Biochemist: A tryptophan stands out on a helix of this target, an XRE family transcriptional regulator from Deinococcus, and our binder is a nanobody. Both are numbered sequentially, with no antibody scheme.

The target: MLIRIARRSVHGYRDRVRKQPDRIYEGRKPQPLGARTGRKNLTGPQLRQARLERQPQWSLEELSQALLRTANIELSESALSKIENGQRSVYDYELQAFAMTLDVSLDWLVNGEHLP

The starting nanobody: QVQLVESGGGLVQAGDSLRLSCAASGRTSSLAIMGWFRQAPGKERERVASISIFLGKTDYADSVKGRFTISRDNAKRTLYLQMNTLKPEDTAVYYCAASPTRKWSYWGQGTQVTVSS

Co-folded model of the target and the binder:
């Protein structure tokens, strides 16, 4: 029994595991409260605020490098820009990386300052 | 959404010790850092000490290193500043501060500390 194609199957397997079937689920899923405004995440505005409040202020490139160093997460400047602008969803482990790297709470990172 | 209330200020003599307390209430789970600032008449407000909530990392102004100690009681949501070997130069209004980020956003009303010769 020869499963040498595991690498190519791993590539296809990787696509299935990492790839969301956009057409099947995005058009029919209940959306989070933030997504009802056309945003795909809750954390973008807080991420941007925390980055810009560093002294000296961090660029998106500096945040990208800090995430790699601190949390071993690869997020490009383009991906971070989309996250900040609400154009990309955020995984829970990415939220943890943001909190650790920027030294902010998960509570604030998700909810901002407007919780009762 | 966070309220800070200082206590423990007063009039003391040079060389005395004093402990300031700051009770925090409200949505304290959003905070990342707490600290103490002071402002003497005619001077700008300056940071005295700070403490990171998650790591417990402290930082002190040079003028108070070795004399002041910042600490926090998580169970009571209370920040402390132990001030030893007080000098007349330490006379100021002391403010408790807290923030969810690097920009200090929550401030107490302040407590007066006066150190006489």
């Amino acid at each position: 029994m020869l499963i040498r194609i595991a690498r190519r199957s791993v590539h296809g397997y990787r696509d299935r595991v990492r790839k969301q079937p956009d057409r099947i689920y995005e058009g029919r899923k209940p959306q989070p409260l933030g997504a009802r405004t056309g945003r795909k995440n809750l954390t973008g505005p807080q991420l941007r605020q925390a980055r810009l409040e560093r002294q000296p202020q961090w660029s998106l490139e500096e945040l990208s490098q800090a995430l790699l160093r601190t949390a071993n997460i690869e997020l490009s400047e383009s991906a971070l820009s989309k996250i900040e602008n609400g154009q990309r969803s955020v995984y829970d482990y990415e939220l943890q990386a943001f909190a650790m790297t920027l030294d902010v709470s998960l509570d604030w990172l998700v909810n901002g300052e407007h919780l009762p | 959404q966070v309220q800070l209330v200082e206590s423990g200020g007063g009039l003391v003599q040079a060389g005395d010790s004093l402990r300031l307390s700051c009770a925090a209430s409200g949505r304290t789970s959003s905070l990342a850092i707490m600290g103490w600032f002071r402002q003497a008449p005619g001077k700008e407000r300056e940071r005295v000490a700070s403490i990171s909530i998650f790591l417990g990392k402290t930082d002190y102004a040079d003028s108070v290193k070795g004399r002041f100690t910042i600490s926090r009681d998580n169970a009571k949501r209370t920040l402390y500043l132990q001030m030893n070997t007080l000098k007349p130069e330490d006379t100021a209004v002391y403010y408790c501060a807290a923030s969810p980020t690097r920009k200090w956003s929550y401030w107490g009303q302040g407590t007066q500390v006066t150190v006489s010769s």

Structural biologist: That is the target's Trp108, in a site that also includes the acidic Glu53, Asp103, Asp107 and Glu113. Every structure and outcome here is computed, with nothing measured.

Biochemist: How is binding affected by phenylalanine in place of Thr101, in CDR3?

Structural biologist: Negatively, by prediction. The threonine hydrogen-bonds to the target's Glu53 and rests against its Trp108. With phenylalanine, the nanobody has no reliable placement. The ring lacks a hydroxyl and may be too bulky.

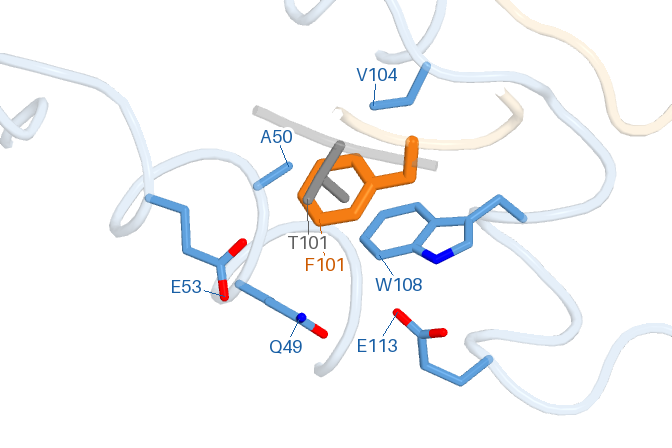
Phenylalanine (orange) in place of Thr101 (gray), with target residues in blue, including Glu53 and Trp108. Dashes in these pictures mark polar contacts in a single prediction; the text counts only contacts that most of the models share.

Biochemist: Rate glutamate in place of Arg102, next along CDR3, for affinity.

Structural biologist: Strongly negative, the prediction says. Arginine forms a salt bridge with the target's Asp103 and lies against its Arg54, despite their like charges. The glutamate candidate has no dependable binding position, perhaps because nearby acids repel it.

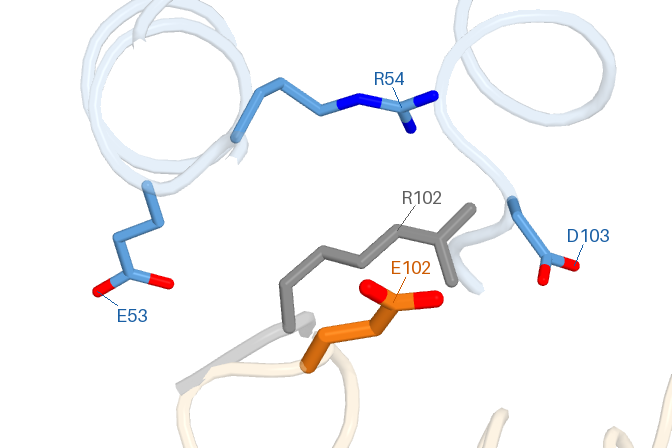
Glutamate in place of Arg102, overlaid on the earlier pose, with the target's Glu53, Arg54 and Asp103.

Biochemist: Could glutamine in place of Phe54, in CDR2, cost the binder some grip?

Structural biologist: No, the predicted grip tightens, and this candidate becomes the incumbent, our best so far. Phenylalanine leans on the target's Ser105, whereas glutamine just brushes its Ala99, Asp103, Val104 and Ser105. An amide may suit this largely polar patch, though such light contacts hardly explain the gain.

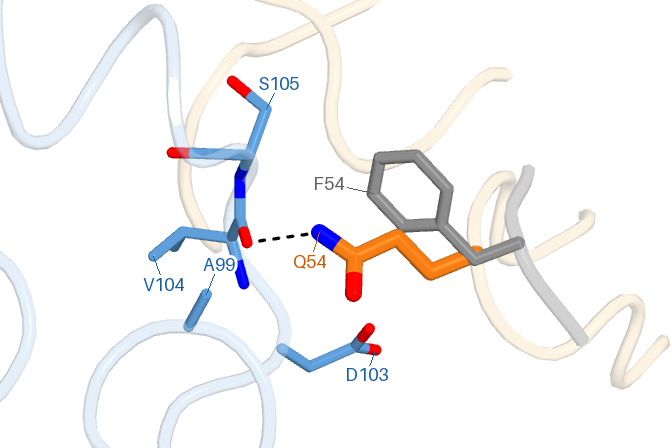
Glutamine in place of Phe54, with the target's Ala99, Asp103, Val104 and Ser105.

Biochemist: What's the binding outcome of glycine in place of neighbouring Leu55?

Structural biologist: A predicted reduction. Leucine grazes the target's Asp103, and glycine makes no lasting contact. CDR3 gains contacts, but the binder's Ser52 and Ser29 lose hydrogen bonds to the target's Asp103 and Ser105, respectively. Glycine may leave CDR2 too flexible.

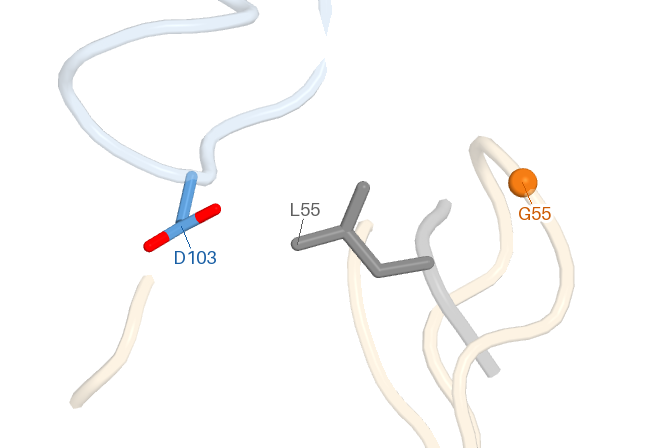
Glycine in place of Leu55, with the target's Asp103.

Biochemist: How does binding respond to methionine in place of Leu31, in CDR1?

Structural biologist: Very negatively, as modelled. Leucine only skims the target's Ser105, yet with methionine the docking becomes uncertain. That faint contact doesn't account for so large a loss.

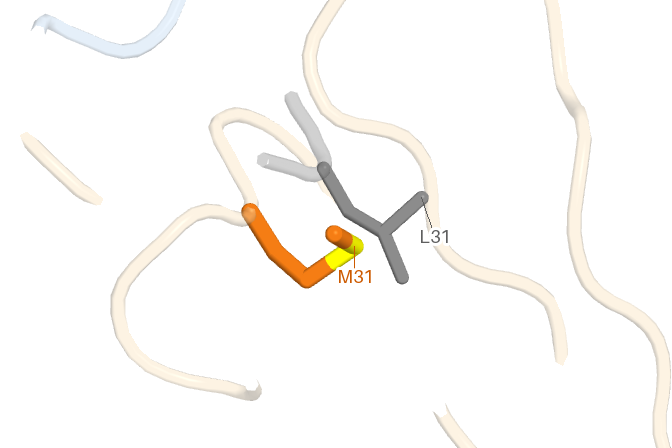
Methionine in place of Leu31, with no target residue close enough to draw.

Biochemist: How would you rate glutamate in place of Ser52, in CDR2?

Structural biologist: Heavily negative for predicted affinity. The serine hydrogen-bonds to the target's Asp103, and the candidate has no trustworthy placement. Putting an acid where a hydroxyl meets another acid probably turns attraction into repulsion.

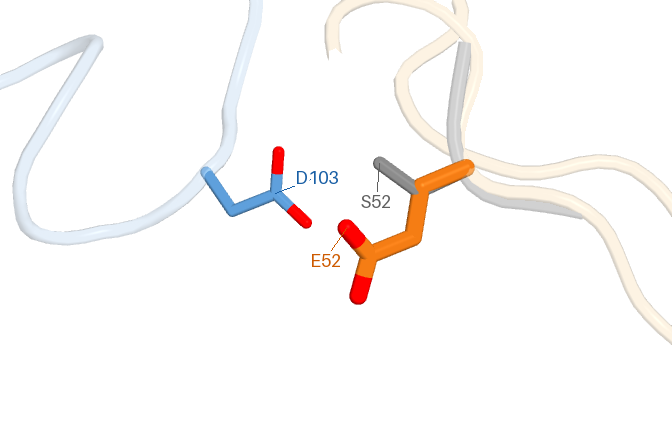
Glutamate in place of Ser52, overlaid on the earlier pose, with the target's Asp103.

Biochemist: Could tyrosine in place of Ala32, in CDR1, loosen the grip?

Structural biologist: Yes, the predicted grip loosens. Alanine lightly meets the target's Asp103 and Val104. Tyrosine presses against both and against Ser105, and hydrogen-bonds to Asp103. Despite further gains elsewhere, the binder's Ser52 loses its bond to Asp103, and Ser29 its bond to Ser105. The ring seems to make contacts at its neighbours' expense.

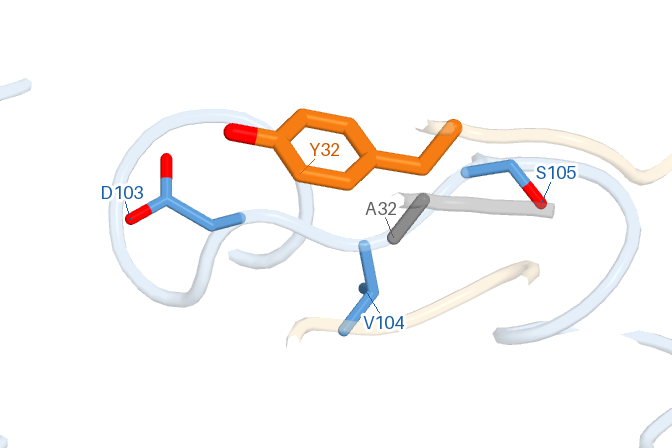
Tyrosine in place of Ala32, with the target's Asp103, Val104 and Ser105.

Biochemist: What comes of tryptophan in place of Thr101?

Structural biologist: A large predicted reduction in binding. Threonine fits against the target's Glu53 and Trp108, hydrogen-bonding to the former, while tryptophan leaves the complex poorly defined. As with phenylalanine, a ring is probably too big here.

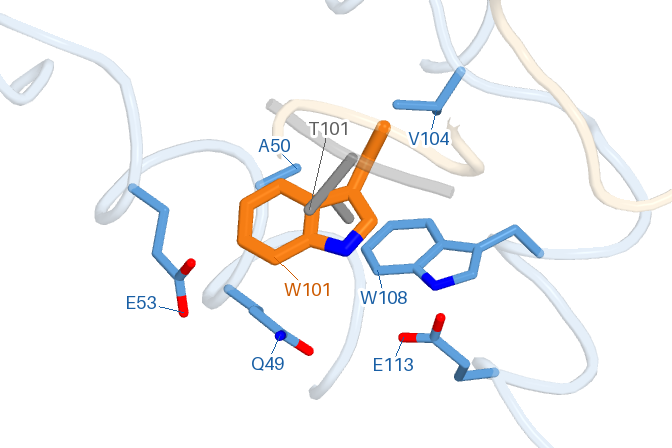
Tryptophan in place of Thr101, with target residues including Glu53 and Trp108.

Biochemist: How is binding affected by histidine in place of Ile33, in CDR1?

Structural biologist: Positively, in the prediction, so the incumbent now carries His33 and Gln54. Isoleucine has no consistent contact, but histidine lies against the target's Asp103 and hydrogen-bonds to its backbone. The binder's Gln54 also gains a bond to the backbone of the target's Ala99, although Ser29 and Ser30 give up backbone bonds. A polar ring plausibly puts an idle position to work.

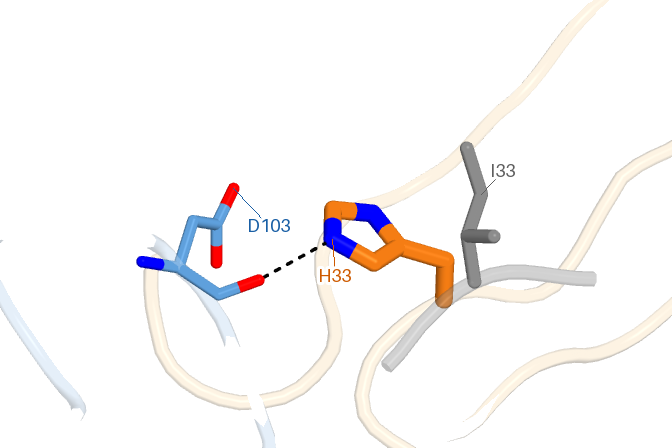
Histidine in place of Ile33, with the target's Asp103.

Biochemist: Rate glutamate in place of Arg102 on this incumbent.

Structural biologist: Again strongly negative for computed affinity. Arginine still pairs with the target's Asp103 and touches its Arg54, and reversing the charge again leaves no convincing arrangement.

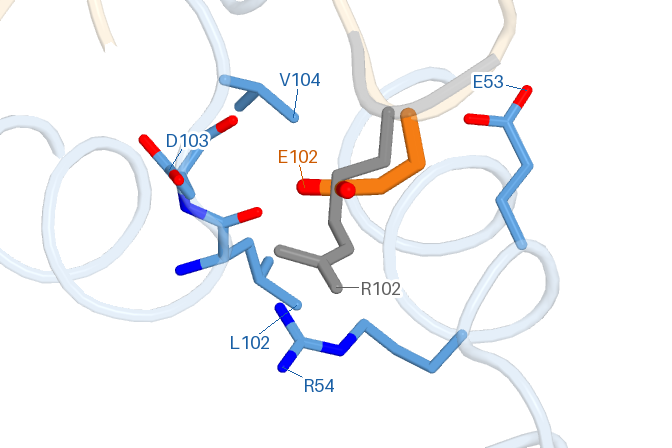
Glutamate in place of Arg102, overlaid on the earlier pose, with target residues including Arg54 and Asp103.

Biochemist: Could phenylalanine in place of Ala32 cost some grip?

Structural biologist: Yes, the modelled grip loosens sharply. Alanine now nestles against the target's Val104 and Ser105. Phenylalanine meets Asp103 and Val104, but the binder's His33 and Ser52 both lose their hydrogen bonds to Asp103. Like tyrosine, it appears to crowd out useful polar partners.

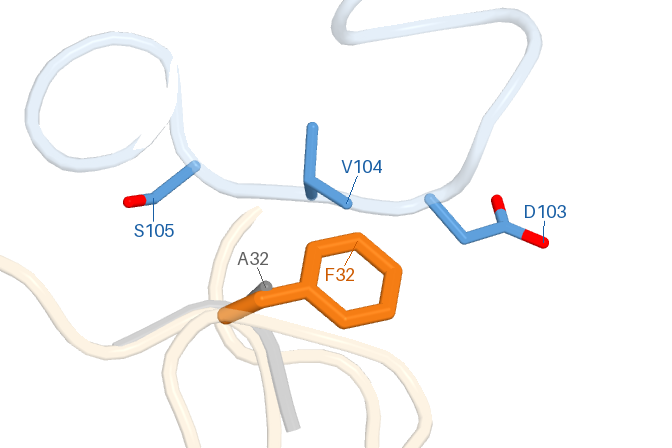
Phenylalanine in place of Ala32, with the target's Asp103, Val104 and Ser105.

Biochemist: What's the binding outcome of valine in place of Ser30, in CDR1?

Structural biologist: A predicted improvement, and Val30 joins His33 and Gln54 in the incumbent. Serine touches the target's Asp107 and bonds through its own backbone to Ser105. Valine keeps that bond, adds a backbone bond to Asp107 and settles against Trp108, where a small hydrophobic group probably suits the indole. The binder's Ser29 regains its bond to Ser105, while Pro100 loses one there and Arg102 loses its salt bridge.

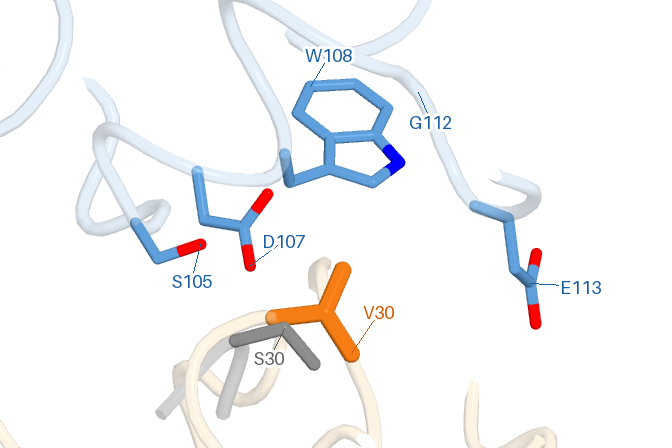
Valine in place of Ser30, with target residues including Ser105, Asp107 and Trp108.

Biochemist: With that bridge gone, how is binding affected by glutamate in place of Arg102?

Structural biologist: Still very negatively, by prediction. Arginine now just lies against the target's Arg54, yet the glutamate candidate again can't be placed with certainty. So the salt bridge can't be the whole explanation. Negative charge near the target's Glu53 and Asp103 may be the common problem.

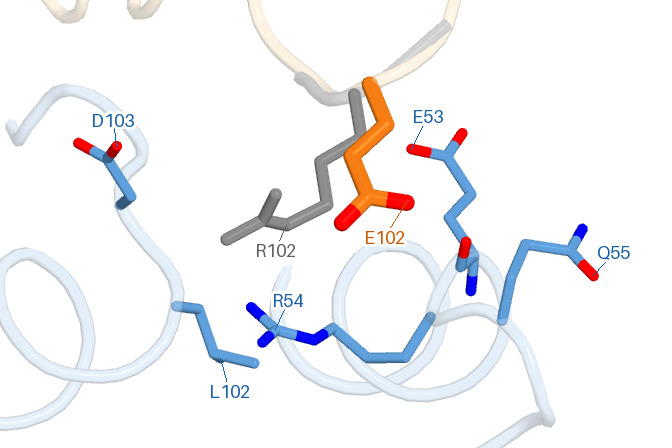
Glutamate in place of Arg102, overlaid on the earlier pose, with target residues including Glu53, Arg54 and Asp103.

Biochemist: Rate leucine in place of Arg27, in CDR1.

Structural biologist: Negative for predicted affinity. Arginine forms a salt bridge with the target's Asp107, hydrogen-bonds to the backbone of its Gly112 and Glu113, and touches its Leu115. Leucine keeps none of this, presumably lacking the reach and charge, and the binder's Ser29 loses its hydrogen bonds too.

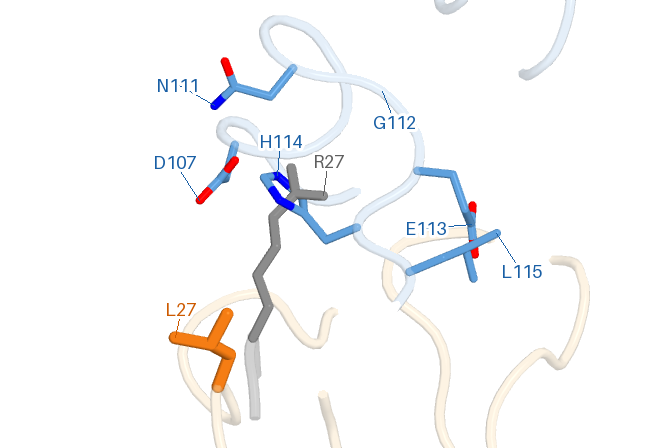
Leucine in place of Arg27, with target residues including Asp107, Gly112, Glu113 and Leu115.

Biochemist: Could phenylalanine in place of Thr101 weaken this incumbent's grip?

Structural biologist: Yes, the predicted grip loosens greatly. Threonine's contacts with the target's Glu53 and Trp108 give way to ring contacts with its Ala99, Met100 and Leu106, while the binder's His33 and Ala32 lose their partners. The nanobody seems to shift to accommodate the ring.

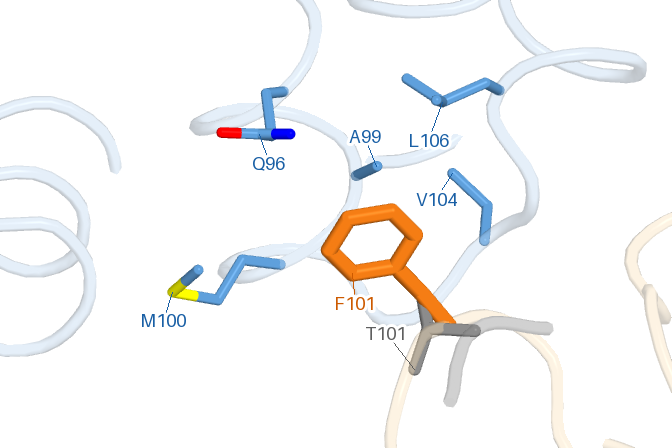
Phenylalanine in place of Thr101, with the old binder overlaid on the new pose, near target residues including Ala99, Met100 and Leu106.

Biochemist: What's the outcome of aspartate in place of Ser52?

Structural biologist: A steep reduction in predicted binding. Serine hydrogen-bonds to the target's Asp103, and aspartate leaves the docking unresolved. Since the shorter acid fares as glutamate does, charge is a likelier cause than length.

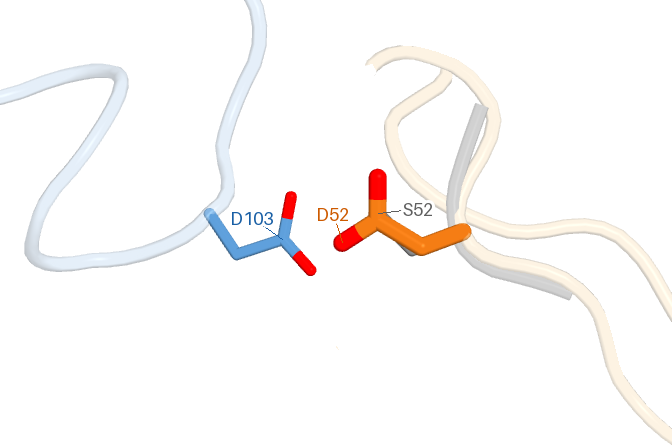
Aspartate in place of Ser52, overlaid on the earlier pose, with the target's Asp103.

Biochemist: How is binding affected by aspartate in place of Tyr106, in CDR3?

Structural biologist: Negatively, as computed. Tyrosine lies along the target's Glu113 and hydrogen-bonds to it. Aspartate makes no stable contact, and the binder's Val30 loses its backbone bond to the target's Asp107. A short acid is probably a poor partner for glutamate.

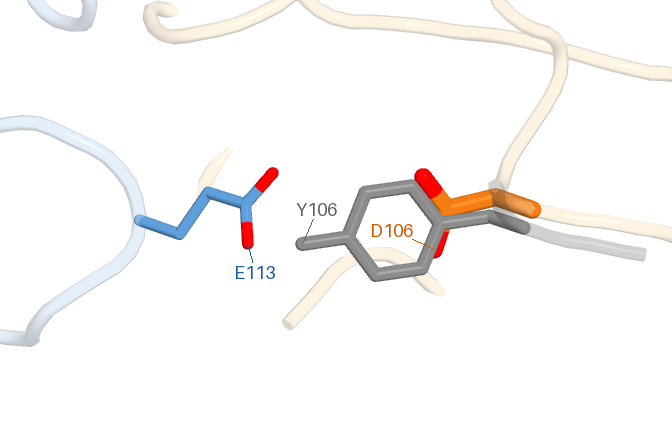
Aspartate in place of Tyr106, with the target's Glu113.

Biochemist: Rate isoleucine in place of Leu31.

Structural biologist: Null, most likely: predicted affinity is about the same, and the incumbent stays. Both side chains only skim the target's Ser105. The binder's Val30 gains contact with the target's Asp107, while Ser29 and Pro100 each give something up. Isoleucine may pass where methionine doesn't because both it and leucine are branched, but the contacts don't settle that.

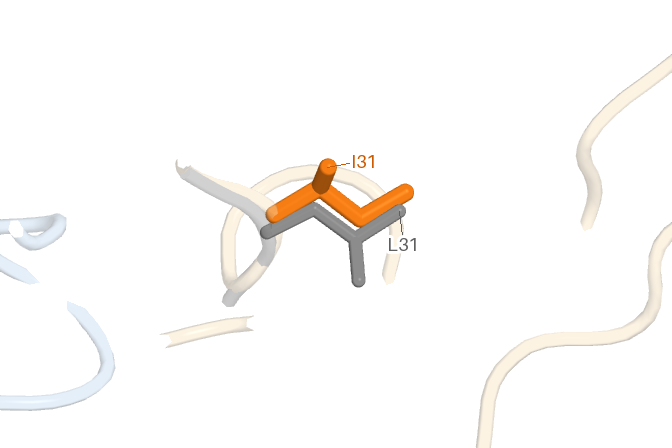
Isoleucine in place of Leu31, with no target residue close enough to draw.

Biochemist: Which design is best overall?

Structural biologist: The one carrying valine in place of Ser30, histidine in place of Ile33 and glutamine in place of Phe54. It is predicted to bind far better than the start, with a confidently modelled interface.

Its sequence: QVQLVESGGGLVQAGDSLRLSCAASGRTSVLAHMGWFRQAPGKERERVASISIQLGKTDYADSVKGRFTISRDNAKRTLYLQMNTLKPEDTAVYYCAASPTRKWSYWGQGTQVTVSS

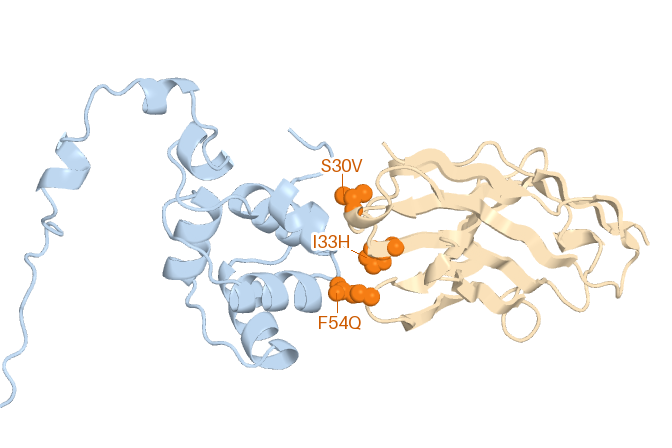
The final complex, with the target pale blue, the binder pale orange and the side chains that differ from the start as orange spheres.

Biochemist: So what does this target want from a binder?

Structural biologist: The predictions favor hydrogen-bond donors around its acids and exposed backbone. The target's Asp103 gathers the binder's His33, Ser52 and Gln54, with Leu55 alongside, and the glutamine also bonds to the backbone of the target's Ala99 and Val104. The binder's Arg27 supplies a long, positive side chain for the target's Asp107, while Ser29 and the Val30 backbone bond to that aspartate and Ser105. The binder's Tyr106 offers a ring and hydroxyl to the target's Glu113.

Against the target's Trp108, they favor compact side chains: the binder's Val30, Pro100 and Thr101, whose hydroxyl also serves the target's Glu53. Arginine stays at binder position 102, alanine at 32, and leucine or isoleucine at 31.

They disfavor acids at binder positions 52, 102 and 106, aromatic rings at 32 and 101, leucine at 27, methionine at 31 and glycine at 55. Be wary of any larger side chain whose new contacts displace the hydrogen bonds around the target's Asp103.